The surface that this nanobody covers on its target, a response regulator receiver from Desulfurispirillum indicum, is a helical face and the loop beside it. Hydrophobic side chains lie there among arginines and lysines, whose long stems offer nonpolar contact and whose tips carry positive charge. Every structure and binding effect described here comes from computation, and none has been measured at the bench.

The target sequence is: MEVEEILKNKSVLIVEDEPLTRQMLARILSFRVGEVIVAANGKEGLELFHSRNPDIILSDLEMPVMNGADMIRAIRQVSPDKPIVVITAFDDDEHLACEADCVLVKPIFKKELLGVLAAVAQKL

The starting nanobody is: QVQLVESGGGSVQAGGSLRLSCAASGSFFLISVVGWFRQAPGKEREGVAALIISDGRTYYADSVKGRFTVSLDNAKNTVYLQMNSLKPEDTALYYCAADFMLLEDDLDPDEYDYWGQGTQVTVSA

Modelled complex:
């Protein structure tokens, strides 16, 4: 099944504090997913996770207010199987790797991002 | 969103030159790569040239290397394709395309999300 067919009916919550990166990710995904939901920090991300029940969460790790690791831990307490993909600058974050389904290390290529999102969506 | 408008197409004799323009409007600041593509009648769209906005790297199809040059005018948000030593086989509808993210193959049309409507280039023998 092609990436586009897998993702077209899914909702994705993007949690990213940097406005240009958030906007870029939202626009790339808007061509592929059924719904894009955006949050600027982990607190907003957790609130939208509860209220919108997204199919997939795509989160950066380093954010003000509530960081990605704290948000993911909170999500795992209520939804242990929620598909979560993390973006990070470093590939040795062993603690977070145990809590996320996949970790993407910057710089990220478009095909890699879409492929990982489709892969975690299929494990639903 | 970004909007792309090509111009500069036309008819020229073999050995001649044309310069195509791709003017980008809207969210130009998000563009990471611009590519030029072409489609001859009955053929699939193929990559011609690409430019990485952040560092100026360029890539060319083997068939146009040494004859075509891609460049950027940041002040005008415009990417150019200078086509020299044109051949009849360069006859095609030329498109510019753009994307917001790094691509694995900058000459693969399937990786680009934003497209212009195209400008015709016709090279007579």
């Amino acid at each position: 099944m092609e990436v586009e067919e897998i993702l077209k009916n899914k909702s994705v919550l993007i949690v990213e504090d940097e406005p240009l990166t958030r906007q870029m990710l939202a626009r790339i995904l808007s061509f592929r997913v059924g719904e894009v939901i955006v949050a600027a920090n982990g607190k907003e991300g957790l609130e939208l996770f509860h209220s919108r029940n997204p199919d997939i969460i795509l989160s950066d790790l380093e954010m003000p207010v509530m960081n990605g690791a704290d948000m993911i831990r909170a999500i795992r307490q209520v939804s242990p199987d929620k598909p979560i993909v993390v973006i990070t600058a470093f590939d040795d974050d062993e603690h977070l790797a145990c809590e996320a389904d996949c970790v993407l290390v910057k710089p990220i290529f478009k095909k890699e991002l879409l492929g990982v999102l489709a892969a975690v969506a299929q494990k639903l | 969103q970004v909007q792309l408008v090509e111009s500069g197409g036309g008819s020229v004799q073999a050995g001649g030159s044309l310069r195509l323009s791709c003017a980008a409007s809207g969210s130009f600041f998000l563009i990471s790569v611009v590519g030029w593509f072409r489609q001859a009648p009955g053929k699939e769209r193929e990559g011609v040239a690409a430019l990485i906005i952040s560092d100026g790297r360029t890539y060319y199809a083997d068939s146009v290397k040494g004859r075509f040059t891609v460049s950027l005018d940041n002040a005008k948000n415009t990417v150019y394709l200078q086509m020299n030593s044109l051949k009849p086989e360069d006859t095609a509808l030329y498109y510019c395309a753009a994307d917001f993210m790094l691509l694995e193959d900058d000459l693969d049309p399937d990786e680009y999300d934003y497209w212009g409507q195209g400008t015709q280039v016709t090279v007579s023998a």

Residues are numbered sequentially along each chain, without an antibody numbering scheme. At the start, the binder's CDR1 loop meets target L20 and Q23, while CDR3 reaches from target R27, I28, F31 and R32 across to the stretch between I108 and L113. Mutations are always in the binder. Each mutant is built on and compared with the template, meaning the best design so far.

The first mutation, E104Y, replaces a CDR3 glutamate that lies against target F109 and K111. Computed binding goes up, and the mutant becomes the template. Tyrosine keeps the same partners, while binder L102 gains contact with target P107, so the benefit may come from a small adjustment in how the loop sits.

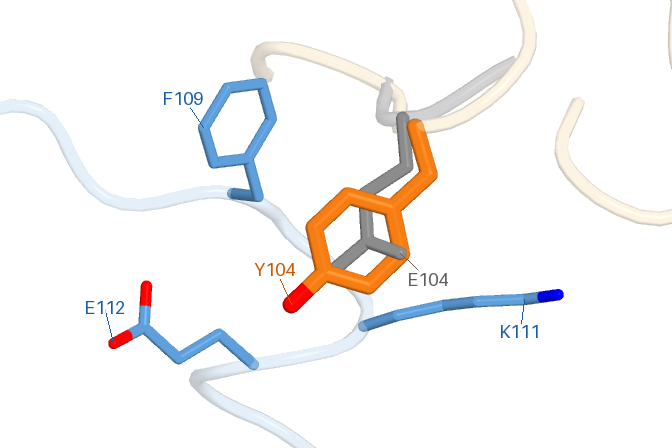
E104Y beside target F109, K111 and E112, with the old side chain gray, the new one orange and target residues blue. The close-ups each come from a single predicted structure, whose polar contacts are dashed; a bond that most other predictions lack is treated as absent in the text.

In CDR1, L30Y changes a leucine nestled among target L20, Q23, M24 and R27. This mutant comes out behind in the prediction. Tyrosine retains L20 and hydrogen-bonds to Q23, but leaves M24 and R27. The lost packing probably outweighs both that bond and a new salt bridge from binder E111 to target K111.

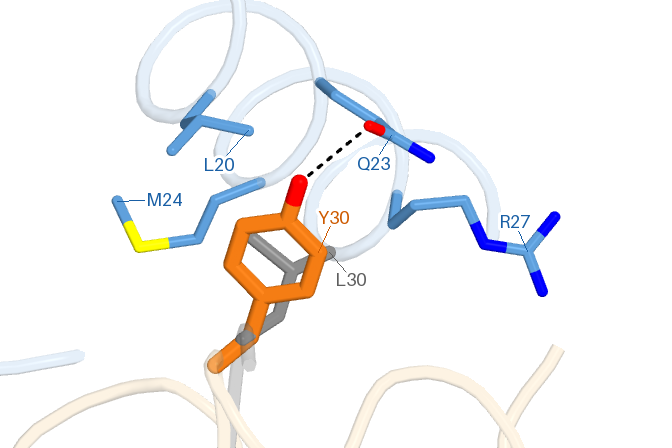
L30Y with target L20, Q23, M24 and R27.

L103V/Y104Q/Y114H alters CDR3 where L103 touches target K110, Y104 touches F109 and K111, and Y114 touches F31. The combination is far inferior by the score. The binder can no longer be placed reliably, so there are no new contacts to read. Each replacement offers less nonpolar surface, a plausible cost, but none can be singled out.

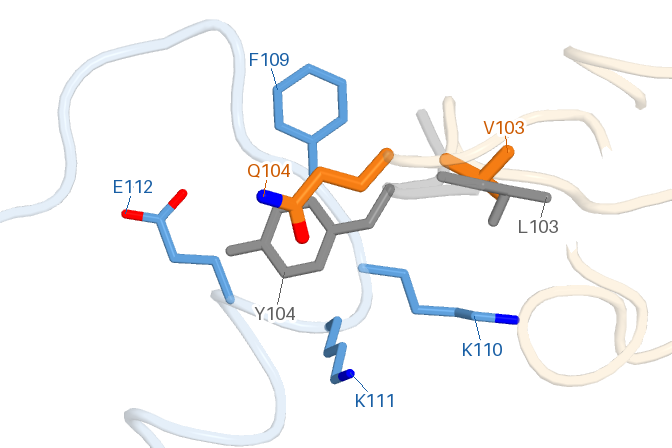
Y104Q and L103V near target F109, K110 and K111.

S27A/L103K/Y112S changes a serine hydrogen-bonded to target R27, the leucine on target K110, and a tyrosine with no lasting target contact. It is predicted to be severely damaging, and no dependable bound arrangement emerges. A lysine beside the target's lysines could be repelled, although the other mutations may contribute too.

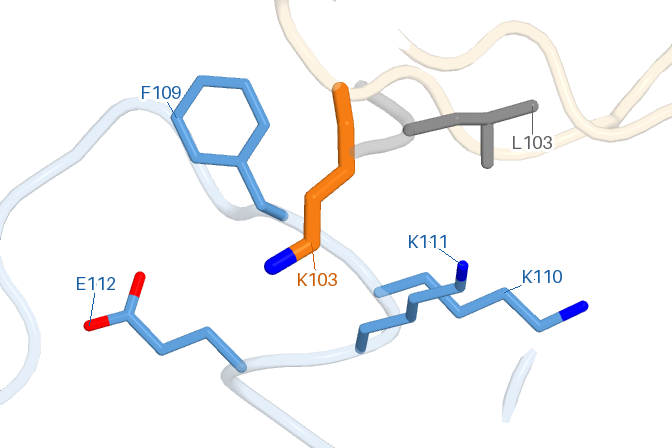
L103K near target F109, K110, K111 and E112.

L102G removes a CDR3 side chain that rests on target P107 and F109, at a position whose backbone hydrogen-bonds to the backbone of target K110. Computed binding drops sharply. The hydrogen bond survives, but the packing disappears. Backbone pairing alone seems insufficient here, and glycine's flexibility may also make the loop harder to hold in place.

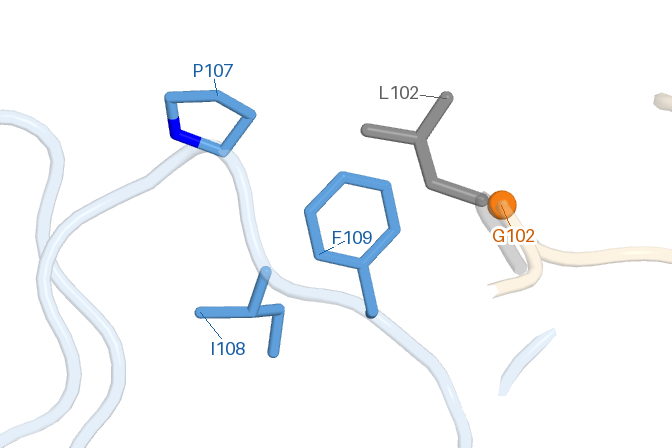
L102G opposite target P107, I108 and F109.

F100L/L102I/Y104D combines changes to the phenylalanine on target R27 and I28, the leucine on P107 and F109, and the tyrosine on F109 and K111. Together they are predicted to stabilize the complex, and all three enter the template. L100 adds target M24, I102 keeps F109 and the backbone bond but loses P107, and D104 touches only K111. Elsewhere, binder Q1 meets target R27, and binder E111 forms a salt bridge with K111. Leucine may fit the helix better and aspartate may suit the positive surroundings, but this mutant cannot separate the effects.

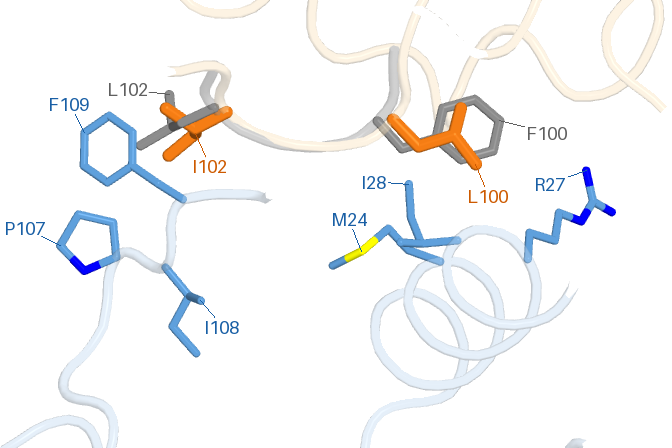
L102I and F100L with target M24, R27, I28, P107, I108 and F109.

L30I/Y114L involves both contacting loops: L30 lies on target L20, Q23 and R27, and Y114 on target F31. The pair falls far behind in the prediction, with no trustworthy placement of the binder. Isoleucine branches closer to the backbone than leucine, and leucine lacks tyrosine's flat ring, so either change of shape could be responsible.

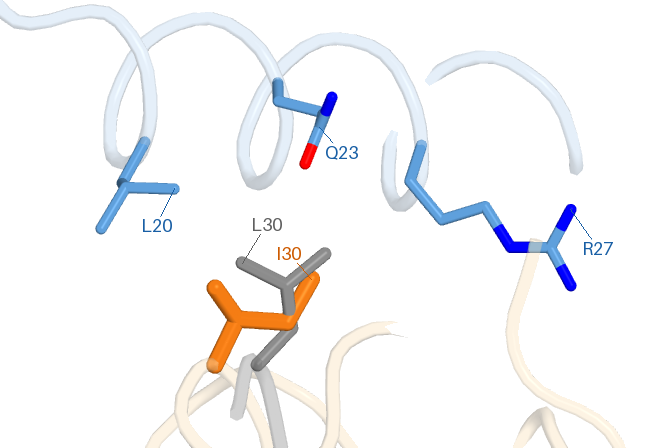
L30I beside target L20, Q23 and R27.

S27T/L100F adds a methyl group to the serine bonded to target R27 and restores phenylalanine where leucine touches target M24, R27 and I28. The result is inferior by the score. T27 only grazes R27, F100 does not contact M24, and binder Q1 leaves R27. This agrees with a preference for leucine at 100, though the missing hydrogen bond could equally explain the decline.

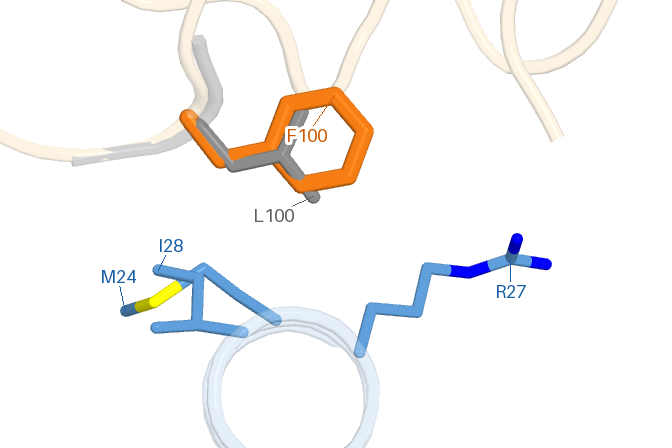
L100F against target M24, R27 and I28.

Within CDR1, F29V/S32H replaces a phenylalanine touching target L20 and a serine with no consistent partner on the target. The prediction finds the pair advantageous, and it is carried forward into the template. V29 still touches L20, H32 makes no steady contact, and binder Q1 loses its contact with target R27. These contacts do not explain the gain.

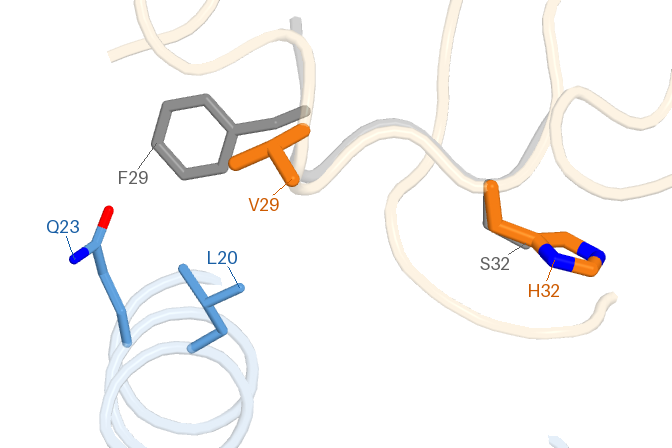
F29V and S32H with target L20 and Q23.

L30M/M101F/L103F changes the leucine on target L20, Q23 and R27, the leucine on target K110, and M101, which reaches among target M24, I28, I108, K110 and L113. The set is predicted to destabilize the complex greatly, and the modelled position becomes uncertain. A rigid ring may not fit the recess that flexible methionine occupies, but the accompanying mutations leave that unproven.

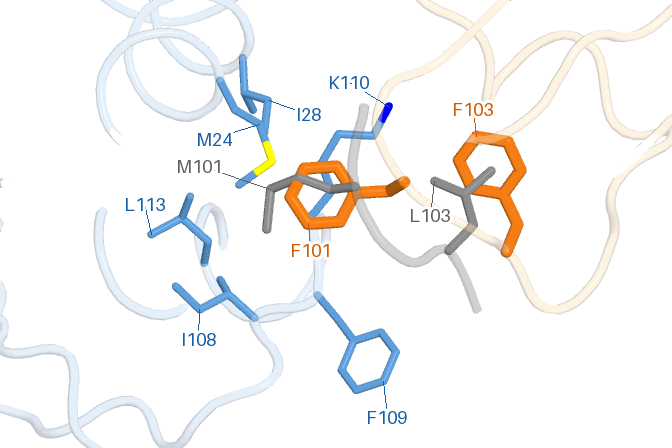
M101F and L103F among target M24, I28, I108, F109, K110 and L113.

D55S changes a CDR2 aspartate that has no stable contact with the target. Computed binding is essentially unchanged, and the template keeps aspartate. Serine finds no partner either, so the position probably lies too far from the interface for this swap to matter.

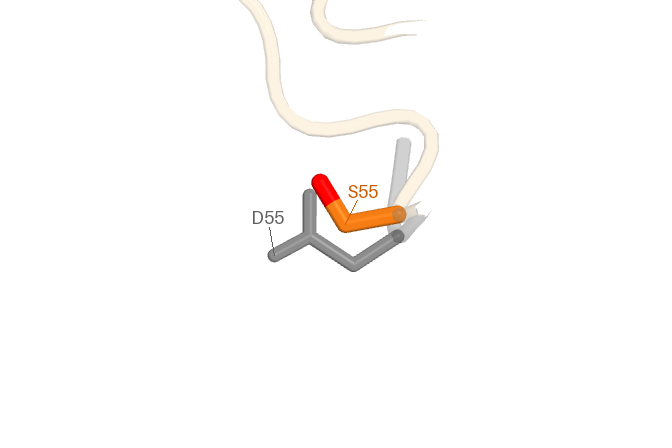
D55S, with no target residue near enough to be drawn.

In I102L/Y114L, the old isoleucine touches target F109 and pairs with the K110 backbone, while the old tyrosine leans on target F31. Computed binding goes down steeply. L102 keeps its predecessor's contacts and adds target P107 and I108, including a backbone bond to I108. However, L114 sits on M24 instead of F31, and CDR1 loses contacts: binder S27 and L30 leave target R27, and V29 leaves L20. The binder seems to shift, illustrating how local gains can accompany a poorer overall fit. Since earlier templates carry L102, Y114L is the likelier cause.

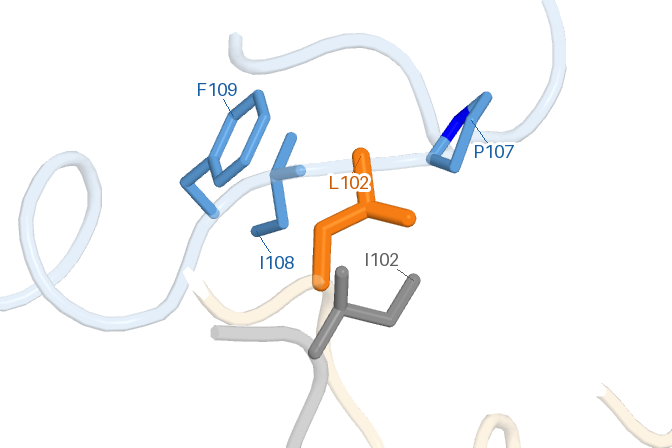
I102L opposite target P107, I108 and F109.

I102H/L103E/D104N rewrites consecutive residues that contact target F109, K110 and K111, respectively. By the score it is much inferior to the template. H102 preserves the F109 contact and backbone bond, and E103 even forms a salt bridge with K110, but N104 hardly reaches K111 and binder D99 stops packing against K110. The new charge pair apparently cannot make up for these losses and for placing polar groups where hydrophobic ones sat.

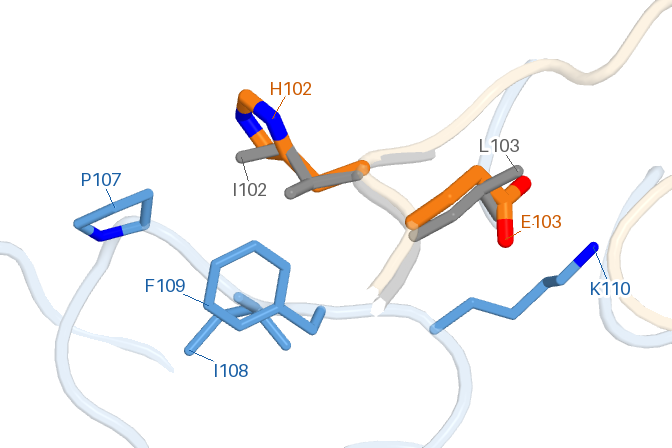
I102H and L103E with target P107, I108, F109 and K110.

D113E lengthens a CDR3 aspartate that touches target F31 and forms salt bridges with target R32 and K110. The one extra methylene is predicted to be highly damaging. Glutamate has all the same partners, so the contacts alone give no explanation. Perhaps the longer chain must strain, or displace its neighbours, to reach them.

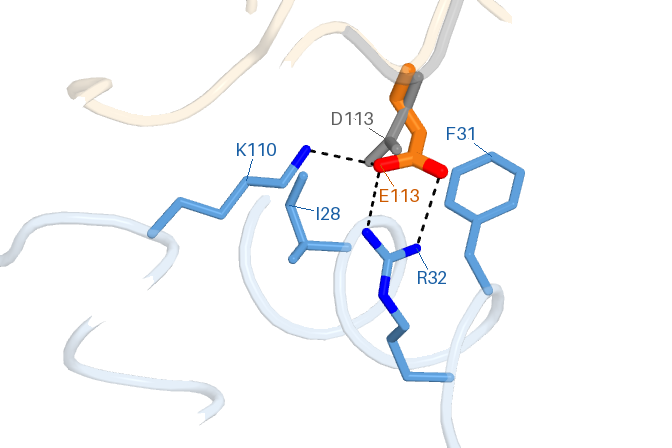
D113E among target I28, F31, R32 and K110.

S27R/L100F/L103F replaces the serine bonded to target R27, the leucine on target M24, R27 and I28, and the leucine on target K110. The mutant trails by a wide margin in the prediction and has no credible docked structure. Repulsion between the new arginine and target R27 is one possibility, and crowding by the rings is another.

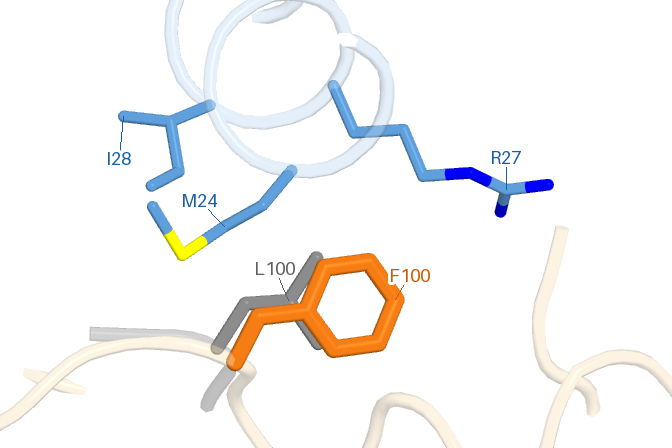
L100F beside target M24, R27 and I28.

L30V/D99Y/I102V shortens the leucine on target L20, Q23 and R27 and the isoleucine on target F109, and puts tyrosine in place of an aspartate salt-bridged to target K110. Strong destabilization is predicted, and where the binder would sit is unresolved. Removing a complementary charge while trimming hydrophobic contacts could weaken several parts of the modelled interface at once.

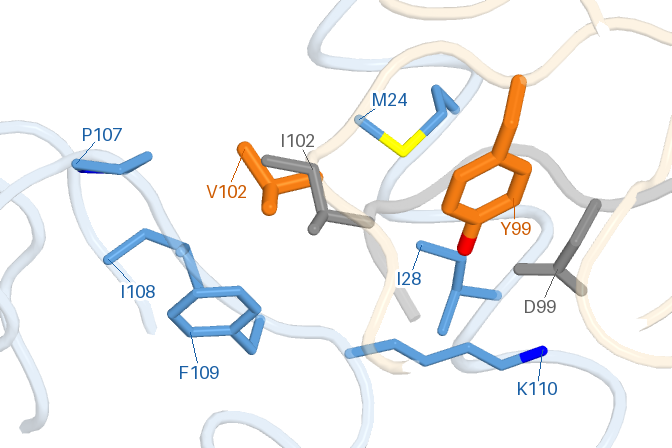
I102V and D99Y near target M24, I28, P107, I108, F109 and K110.

S27N/D104T/D113G changes the hydrogen-bond partner of target R27, the aspartate on target K111, and the aspartate that meets target F31, R32 and K110. Computed binding falls a long way. All three new residues merely brush the target, and the salt bridges from position 113 are gone. Their loss probably matters, given the sensitivity seen with D113E, though it is not isolated here.

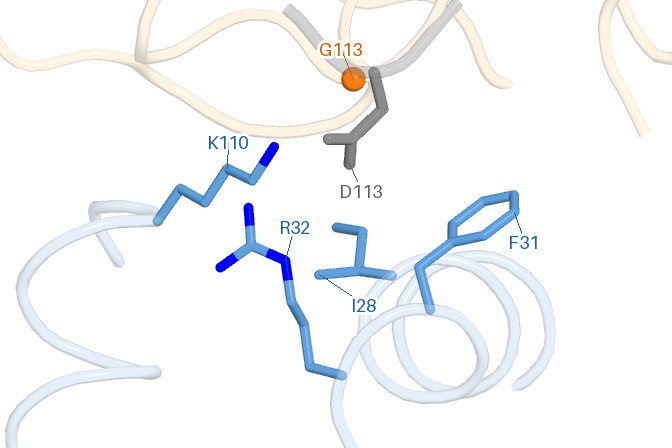
D113G with target I28, F31, R32 and K110.

L103Q/Y114L exchanges the leucine lying along target K110 and the tyrosine against target F31. This pair comes out far behind in the prediction. Q103 makes only glancing contact with F109 and K110, L114 still touches F31, and binder S27 loses its bond to target R27. Glutamine may cover the lysine's stem poorly, and leucine may be an inadequate substitute for a ring even when it reaches F31.

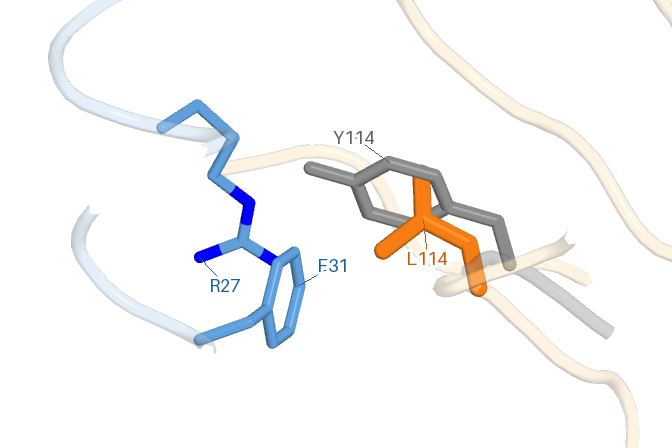
Y114L near target R27 and F31.

The best design overall is the template carrying F29V/S32H/F100L/L102I/E104D relative to the start, with position 104 having passed through tyrosine. Its computed binding is far better than the starting nanobody's, and its interface is predicted with confidence.

Its sequence is: QVQLVESGGGSVQAGGSLRLSCAASGSFVLIHVVGWFRQAPGKEREGVAALIISDGRTYYADSVKGRFTVSLDNAKNTVYLQMNSLKPEDTALYYCAADLMILDDDLDPDEYDYWGQGTQVTVSA

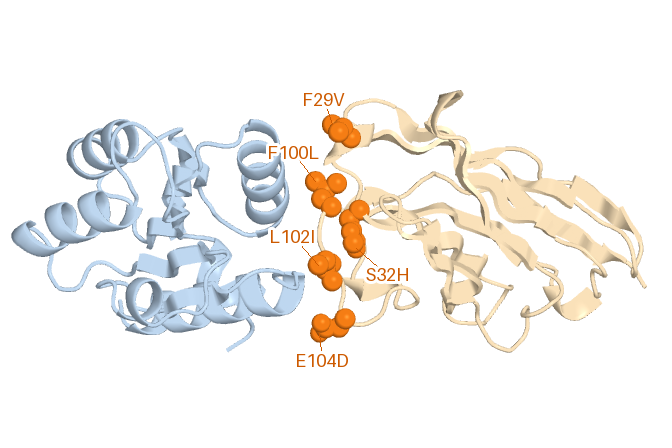
The whole final complex, with the target pale blue, the binder pale orange and side chains that differ from the start as orange spheres.

For this target, the predictions favor a hydrophobic CDR3 stretch flanked by acidic residues. Binder L100 lies on the helix at target M24, R27 and I28, and M101 reaches between helix and loop. Position 102 does best with an aliphatic side chain such as isoleucine or leucine against target F109, alongside its backbone bond to K110, and L103 covers that lysine. Around them, binder D99 pairs with target K110, binder E111 contacts K110 and K111, and binder D113 bridges R32 and K110, where aspartate is strongly preferred to glutamate.

At the edges, the favored designs keep Y114 on target F31, L30 against the helix, and a small hydrogen-bonding serine at binder position 27. Positions 29, 32, 55 and 104 allow some variety. The predictions argue directly against glycine at 102, tyrosine at 30 and glutamate at 113. With less certainty, because the mutations come in groups, they also discourage rings at 99 to 101, replacement of S27 or L103, and loss of the tyrosine at 114.